# Side-chain changes in a minibinder against the B5 domain of phenylalanine–tRNA ligase

The target was the B5 domain of the phenylalanine–tRNA ligase beta subunit from Borrelia garinii subsp. bavariensis, and the binder was a helical protein of 82 residues. All structures and binding outcomes described here were computed predictions, not experimental measurements.

Target sequence: YFQEEVEFDVKNVNRLLGNNLTLERICLNLKKMGVSSYSRDFKNYIVPPFYRNDFLHEVDVIEDVMIGEGLASFYP

Starting binder: SFREALIEAMRIVIDAPLDMPFDELEARVDRTVDALYPPGMPGYDQLMRIVRMILRRYELAQKSPEAAQYRKARLRYLIDNQ

Computed backbone of the complex, before any changes:
Amino acid sequence: YFQEEVEFDVKNVNRLLGNNLTLERICLNLKKMGVSSYSRDFKNYIVPPFYRNDFLHEVDVIEDVMIGEGLASFYP
Amino acid sequence: SFREALIEAMRIVIDAPLDMPFDELEARVDRTVDALYPPGMPGYDQLMRIVRMILRRYELAQKSPEAAQYRKARLRYLIDNQ
């Protein structure tokens, strides 16, 4: 099973999670999950690892960022 | 608490049969979250955005049972490593 690269936007990640993560921290969290990312022309992309088939939409990237950050970091 | 409500929402999504009607799942999650973290509590909007993300992922996973299994396993890992 092959998955295409998925675009994500830092603004969308932070809006959904209610957080203020930098691109650098987002990419670090994705790396913890084994997910490579890169930037091109002011757009950000993830490259799904070959053993993952659950990256269908930007929301999938955001959920991995949440998991990498951990639930302890989300407080009202 | 905020974290307790989020964890319970995740448990409902994780344990739900893949053939459960989405409207039923959503209603069950909403009732549980509101009972544990009522509207008006600090950060309720943040909580509901995250809950909606988790619910939407379930909807997307219905297109791919294999993806649903990976999602359930990852959410389970997150909950178990609190």

The binder's third helix laid M53 against target L16, L17, V59, I62, E63 and M66, while its R57 formed salt bridges with target D60 and E63. Its fourth helix ran from target N53 and D54 to I67 and L71, and its first helix met the target's C-terminal loop. Below, residues belong to the binder unless marked as the target's.

## R3K, Q46M and L78N

R3 had hydrogen-bonded to target Y75, Q46 had bonded to the backbone of target L17, and L78 had rested on target I67 and L71. The design ranked far worse than the start and could not be placed reliably on the target. Losing a hydrogen-bonding amide and putting a polar group on a nonpolar patch were both plausible costs.

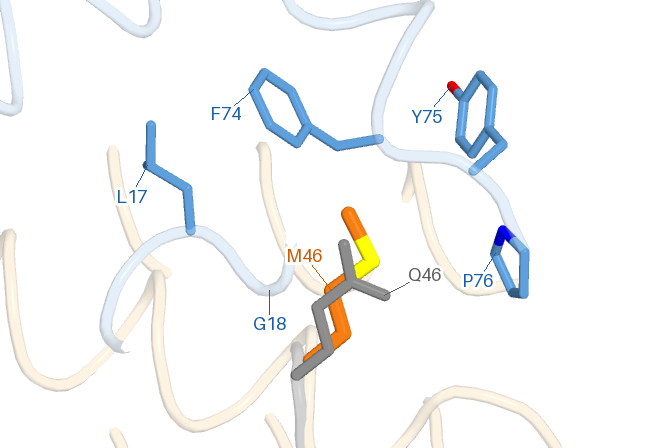
Q46M near target L17, G18 and F74–P76, with the old side chain gray, the new one orange and the target blue. These views use one predicted model apiece and draw its polar contacts as dashes; only those that persist from model to model count as bonds in the text.

## Y37F, I54L, R57H and A67K

Y37 and I54 had only grazed the target, R57 had paired with target D60 and E63, and A67 had touched target D54. Predicted binding was weaker. The new histidine hydrogen-bonded to the same acids, and K67 lay against target N53. A largely neutral histidine probably suited this acidic patch less than arginine did.

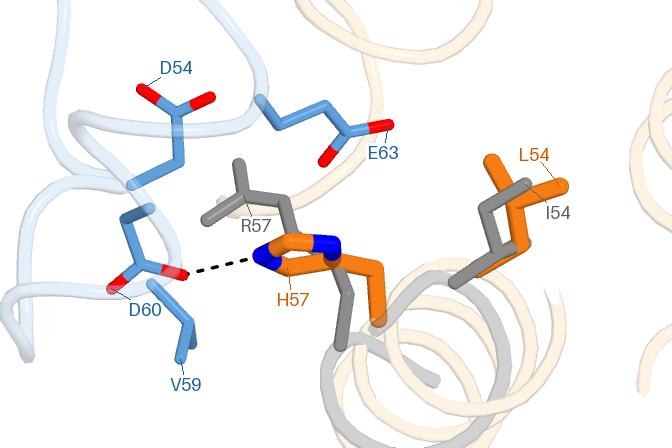
R57H and I54L beside target D54, V59, D60 and E63.

## Y37R, Q46L, I50K and L75E

Q46 had bonded to the backbone of target L17, and I50 had packed on that residue. Y37 and L75 had been marginal. This design ranked worse. L46 had no lasting contact, K50 only brushed the target's leucines, and E75 put a negative charge near target E63, any of which may have hurt.

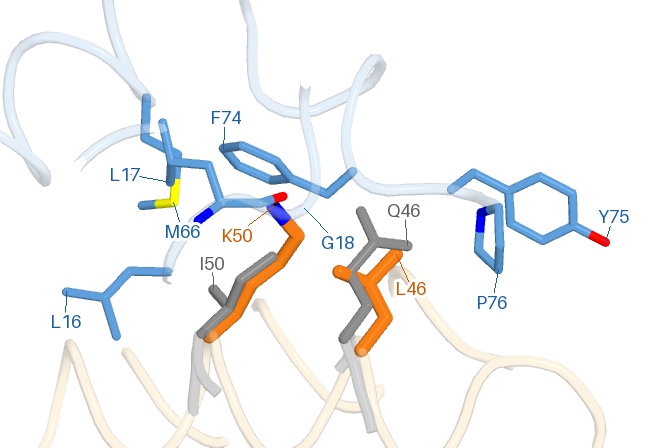
Q46L and I50K near target L16, L17, G18 and F74.

## Y37L, E66Y and Y70E

Y70 had lain against target N53 and D54, while Y37 and E66 had hardly reached the target. The result ranked worse, with no dependable binding pose. A glutamate at position 70 might have been repelled by target D54.

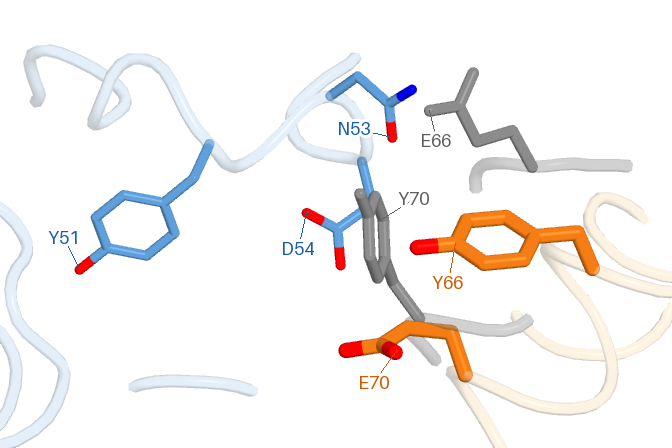
Y70E and E66Y near target Y51, N53 and D54.

## M10I, E66R, Y77L and L78F

L78 had covered target I67 and L71. M10 and E66 had made glancing contacts, and Y77 none that persisted. The design was predicted to bind far more tightly and became the running best, carrying all four changes forward.

F78 spread across target M66, I67, G70 and L71, and L6 now packed on target L71. I10 only skimmed target M66, and R66 and L77 held no steady contact. Better burial of the nonpolar patch may have helped, though no single change could be credited.

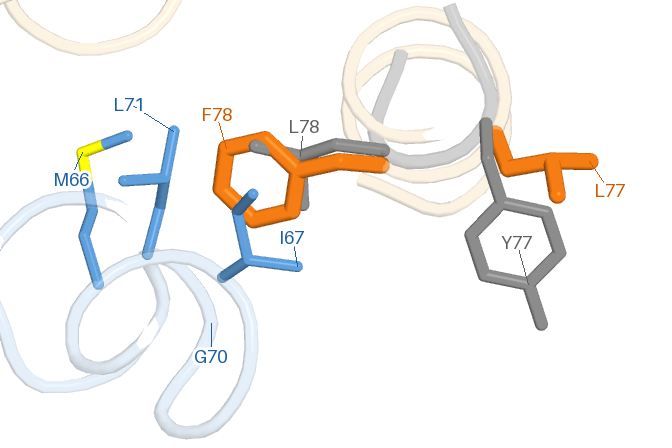
L78F and Y77L by target M66, I67, G70 and L71.

## R3P, D30H and L60R

In the new running best, R3 had packed on target L71 and L60 on target D54 and L56, while D30 had been out of contact. The ranking fell sharply. R60 gained a salt bridge with target D60 and P3 touched target Y75, but packing by I50, I54 and R56 was lost. Proline may have disturbed the start of the first helix.

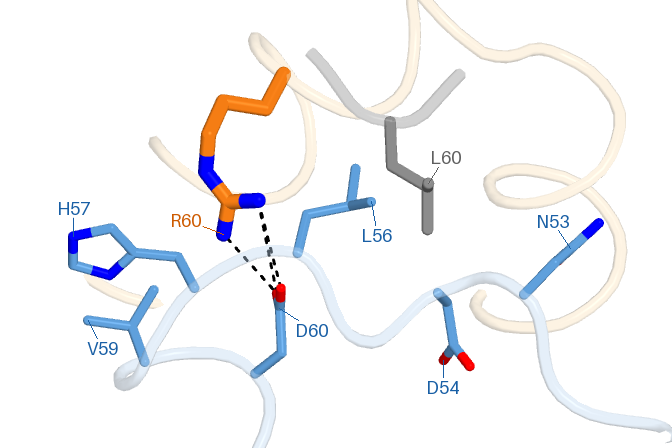
L60R among target D54, L56, V59 and D60.

## I10M, M41A and F78L

F78 had spanned target M66, I67, G70 and L71, I10 had skimmed target M66, and M41 had made no stable contact. Binding was predicted to be much weaker. L78 missed target G70, and L6 lost target L71. Since two earlier changes were reversed, the result suggested that position 10, position 78 or both had mattered.

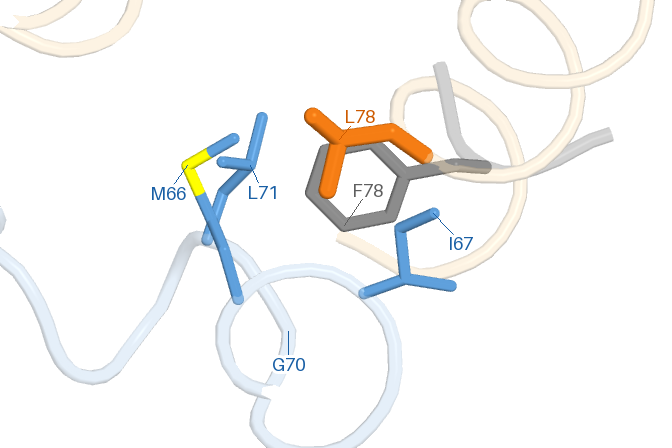
F78L against target M66, I67, G70 and L71.

## E59Q, R71Q and F78A

E59 had hydrogen-bonded to target H57, R71 had formed a salt bridge with target E63, and F78 had covered the patch around target I67. This design ranked better, and with all three changes it became the running best.

Q59 left the interface, Q71 hydrogen-bonded to target E63, and A78 still touched target I67 and L71. I10 gained packing on target L71, M53 on target V59 and I54 on target M66. The smaller residue may have let the helices settle differently, so a large ring at position 78 was apparently not essential.

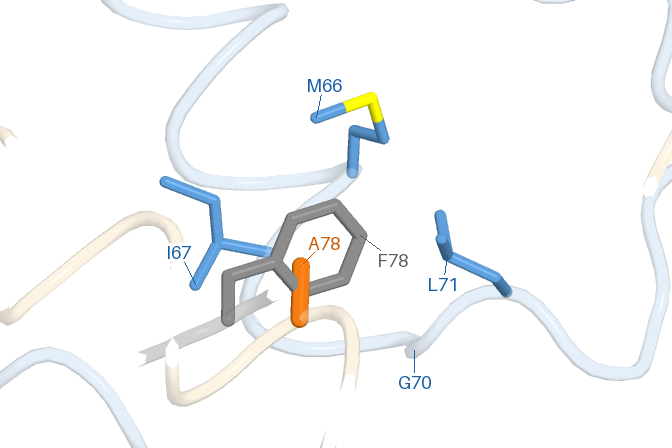
F78A against target M66, I67, G70 and L71.

## L6F, Q46R, R74H and A78S

L6 and A78 had packed on target L71, Q46 had bonded to the backbone of target R15 and L16, and R74 had paired with target D54. The design ranked far below the running best. F6 reached target F74 and R46 found new hydrogen bonds, but H74 lacked the salt bridge and S78 lost target I67. These losses may have outweighed the gains.

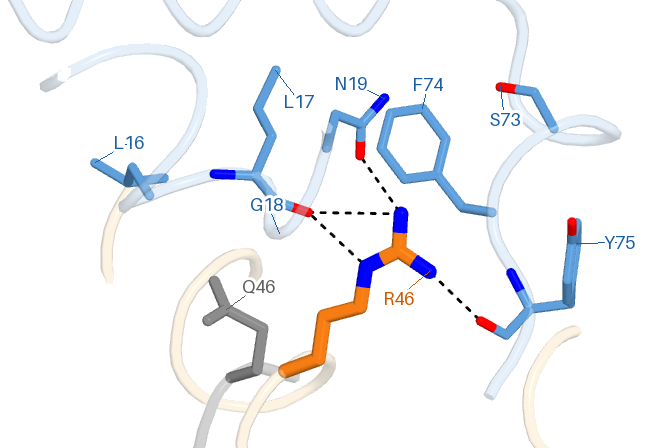
Q46R near target L17, G18, N19 and Y75.

## D30H, Q46N, M48R and Q59E

Of these residues, only Q46 had engaged the target steadily, at R15, L16 and G18. The ranking was essentially unchanged, and the changes were not kept. N46 preserved both backbone hydrogen bonds, suggesting that a shorter amide could serve. The other three positions stayed out of contact.

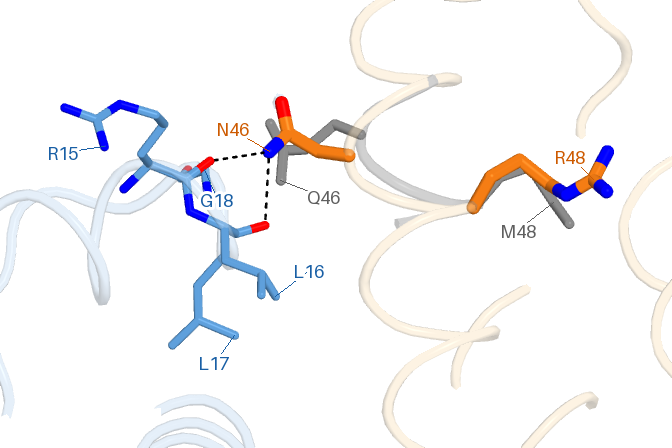
Q46N and M48R near target R15, L16, L17 and G18.

## R3Q, I54V, R56Q and R57L

R57 had formed salt bridges with target D54, D60, E63 and D64, and R56 with target D60. R3 had held target L71 and A72, and I54 had touched target M66. Predicted binding weakened greatly. Q3 still bonded to the target's loop, but V54 lost contact, and Q56 and L57 offered only packing. Leaving the acidic cluster without these positive partners was a likely cause.

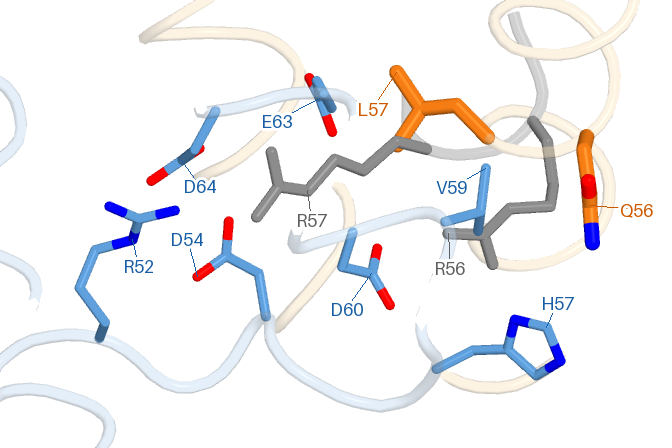
R57L and R56Q facing target D54, D60, E63 and D64.

## R3Y, L6F and A78V

All three old residues had packed on target L71, and R3 had also bonded to the backbone of target A72. The design ranked much worse, and its position on the target was uncertain. Larger branched or aromatic groups may have crowded this shared site.

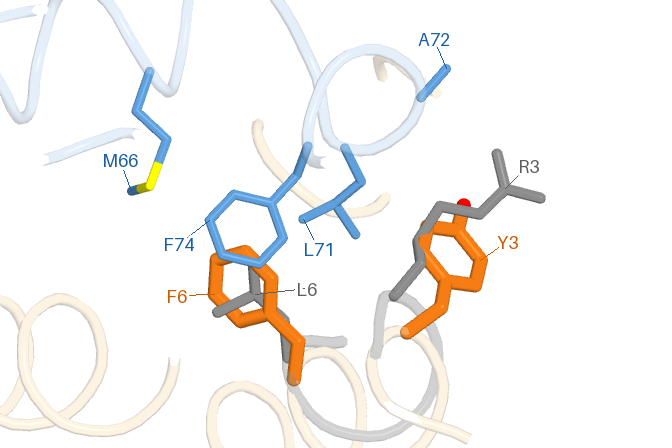
R3Y and L6F near target M66, L71, A72 and F74.

## R3M, G43S, R74K and L75F

R3 had bonded to the backbone of target A72, and R74 had lain on target M33 and R52 while pairing with target D54. G43 and L75 had been peripheral. Much weaker binding was predicted. K74 switched to target E63 and D64, and F75 added packing, but M3 could not make the hydrogen bond. Q46 also lost its bonds to target R15 and L16, suggesting a shifted fit.

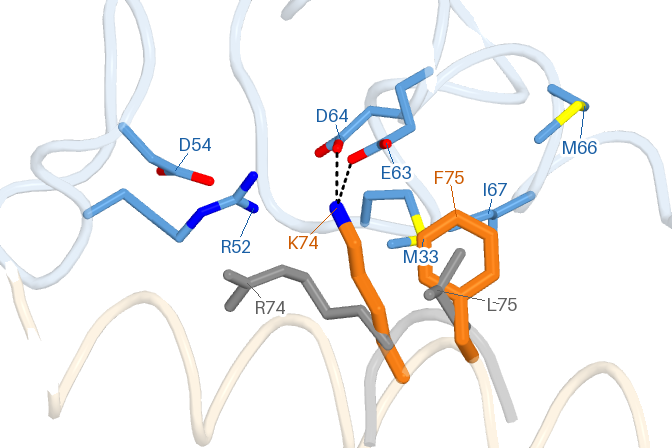
R74K and L75F among target M33, D54, E63, D64 and I67.

## I10M, R56D, Q71R and A78F

I10 and A78 had packed on target L71, R56 had paired with target D60, and Q71 had bonded to target E63. This combination ranked far worse. R71 regained its salt bridge and F78 reached target G70, but M10 lost target L71 and D56 made no lasting contact. Reversing a charge beside target D60 probably contributed.

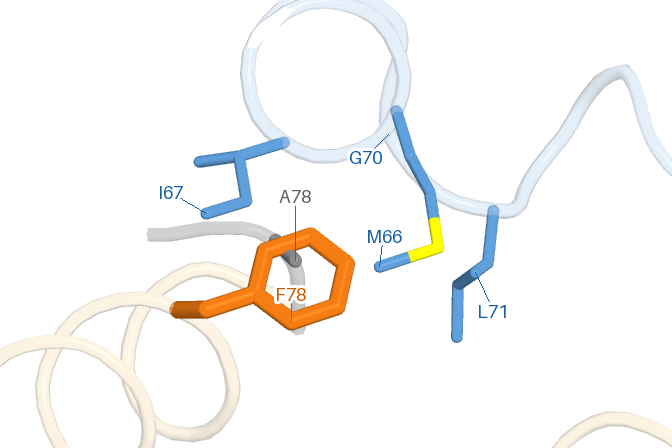
A78F against target M66, I67, G70 and L71.

## L60Y, L75F and L77V

L77 had rested on target M33, whereas L60 and L75 had only brushed the target. The design was predicted to bind far more weakly. Y60 packed on target L56 and F75 on target E63, M66 and I67, but V77 lost contact, and R3 and L6 came off target L71. The added rings may have displaced the binder.

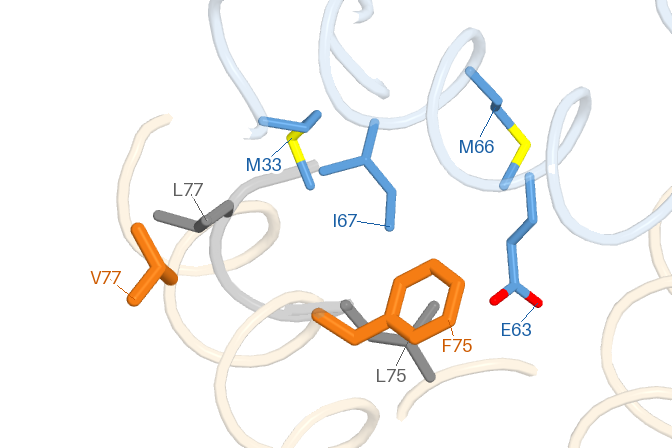
L75F and L77V near target M33, E63, M66 and I67.

## R49L, R74N, L75M and A78V

R74 had paired with target D54, A78 had touched target I67 and L71, and R49 and L75 had made faint contacts. The ranking dropped steeply. N74 packed on target M33 and I67 without a salt bridge. V78 kept alanine's partners, but I10 lost target L71. Lost charge and added bulk were both possible reasons.

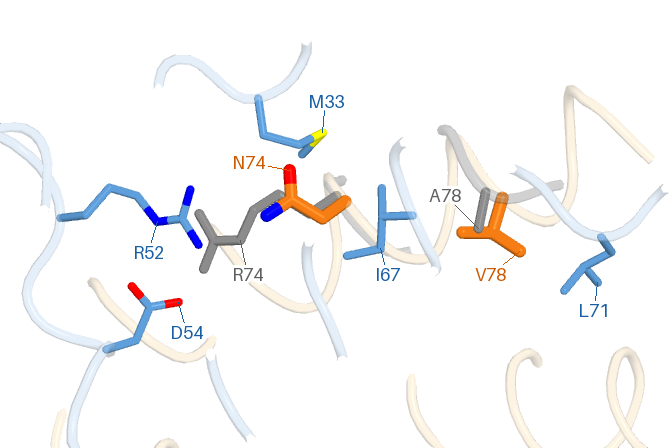
R74N and A78V near target M33, R52, D54, I67 and L71.

## Q46W, R74E, A78L and I79F

Q46 had bonded to the backbone of target R15 and L16, and R74 had paired with target D54. A78 had packed on target I67 and L71, the latter also grazed by I79. The design ranked far worse and yielded no trustworthy pose. It combined three larger side chains with a charge reversal near target D54, so the cause could not be isolated.

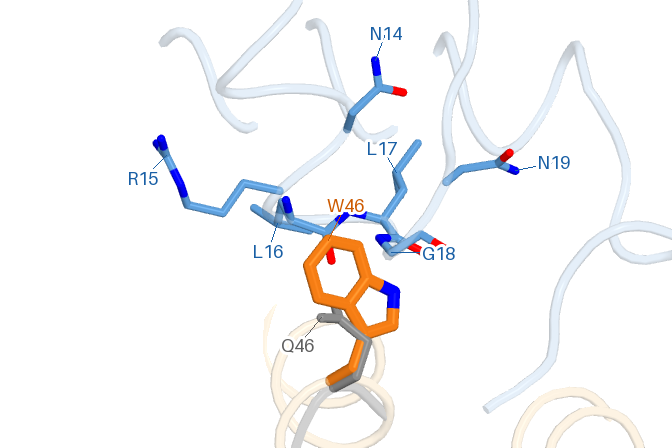
Q46W, laid onto the earlier design's pose, beside target N14–N19.

## R56F, Q71R and R74K

R56 had paired with target D60, Q71 had bonded to target E63, and R74 had paired with target D54. Predicted binding was far weaker. F56 packed on target H57 and V59, R71 paired with target E63, and K74 with target D54, E63 and D64. These salt bridges apparently did not offset losing R56's bridge and the packing of R3 and L6 on target L71.

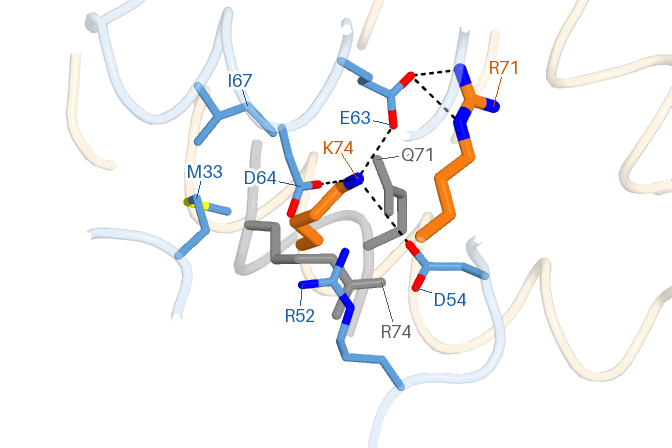
R74K and Q71R among target R52, D54, E63 and D64.

## The final design

The best design overall was the one made by E59Q, R71Q and F78A. It differed from the start by M10I, E59Q, E66R, R71Q, Y77L and L78A, ranked far better, and had a confidently predicted interface.

Final binder: SFREALIEAIRIVIDAPLDMPFDELEARVDRTVDALYPPGMPGYDQLMRIVRMILRRYQLAQKSPRAAQYQKARLRLAIDNQ

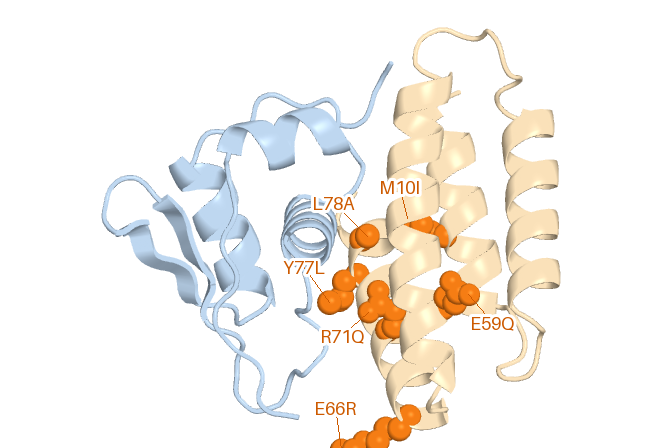
The final complex, with the target pale blue, the binder pale orange and side chains that differ from the start as orange spheres.

## What the predictions favored

Because changes always came in groups, these preferences were inferences. The predictions favored a nonpolar core, with I50 on target L17 and F74, and M53 and I54 around target M66. Target L71 was enclosed by R3, L6, I10 and A78, with F2 on the neighboring loop and L77 on target M33. Position 78 accommodated alanine or phenylalanine, depending on the accompanying changes.

The target's acidic cluster of D54, D60, E63 and D64 was best met by arginines at positions 56, 57 and 74, with glutamine sufficient at 71. The target's backbone at R15 and L16 suited an amide at position 46, either glutamine or asparagine, and its A72 backbone took a hydrogen bond from R3.

The predictions disfavored designs that removed those arginines, placed acids near the cluster, put polar residues at position 78, or added aromatic bulk at positions 6 and 75. New contacts repeatedly failed to improve the ranking when existing packing on target L71 was lost.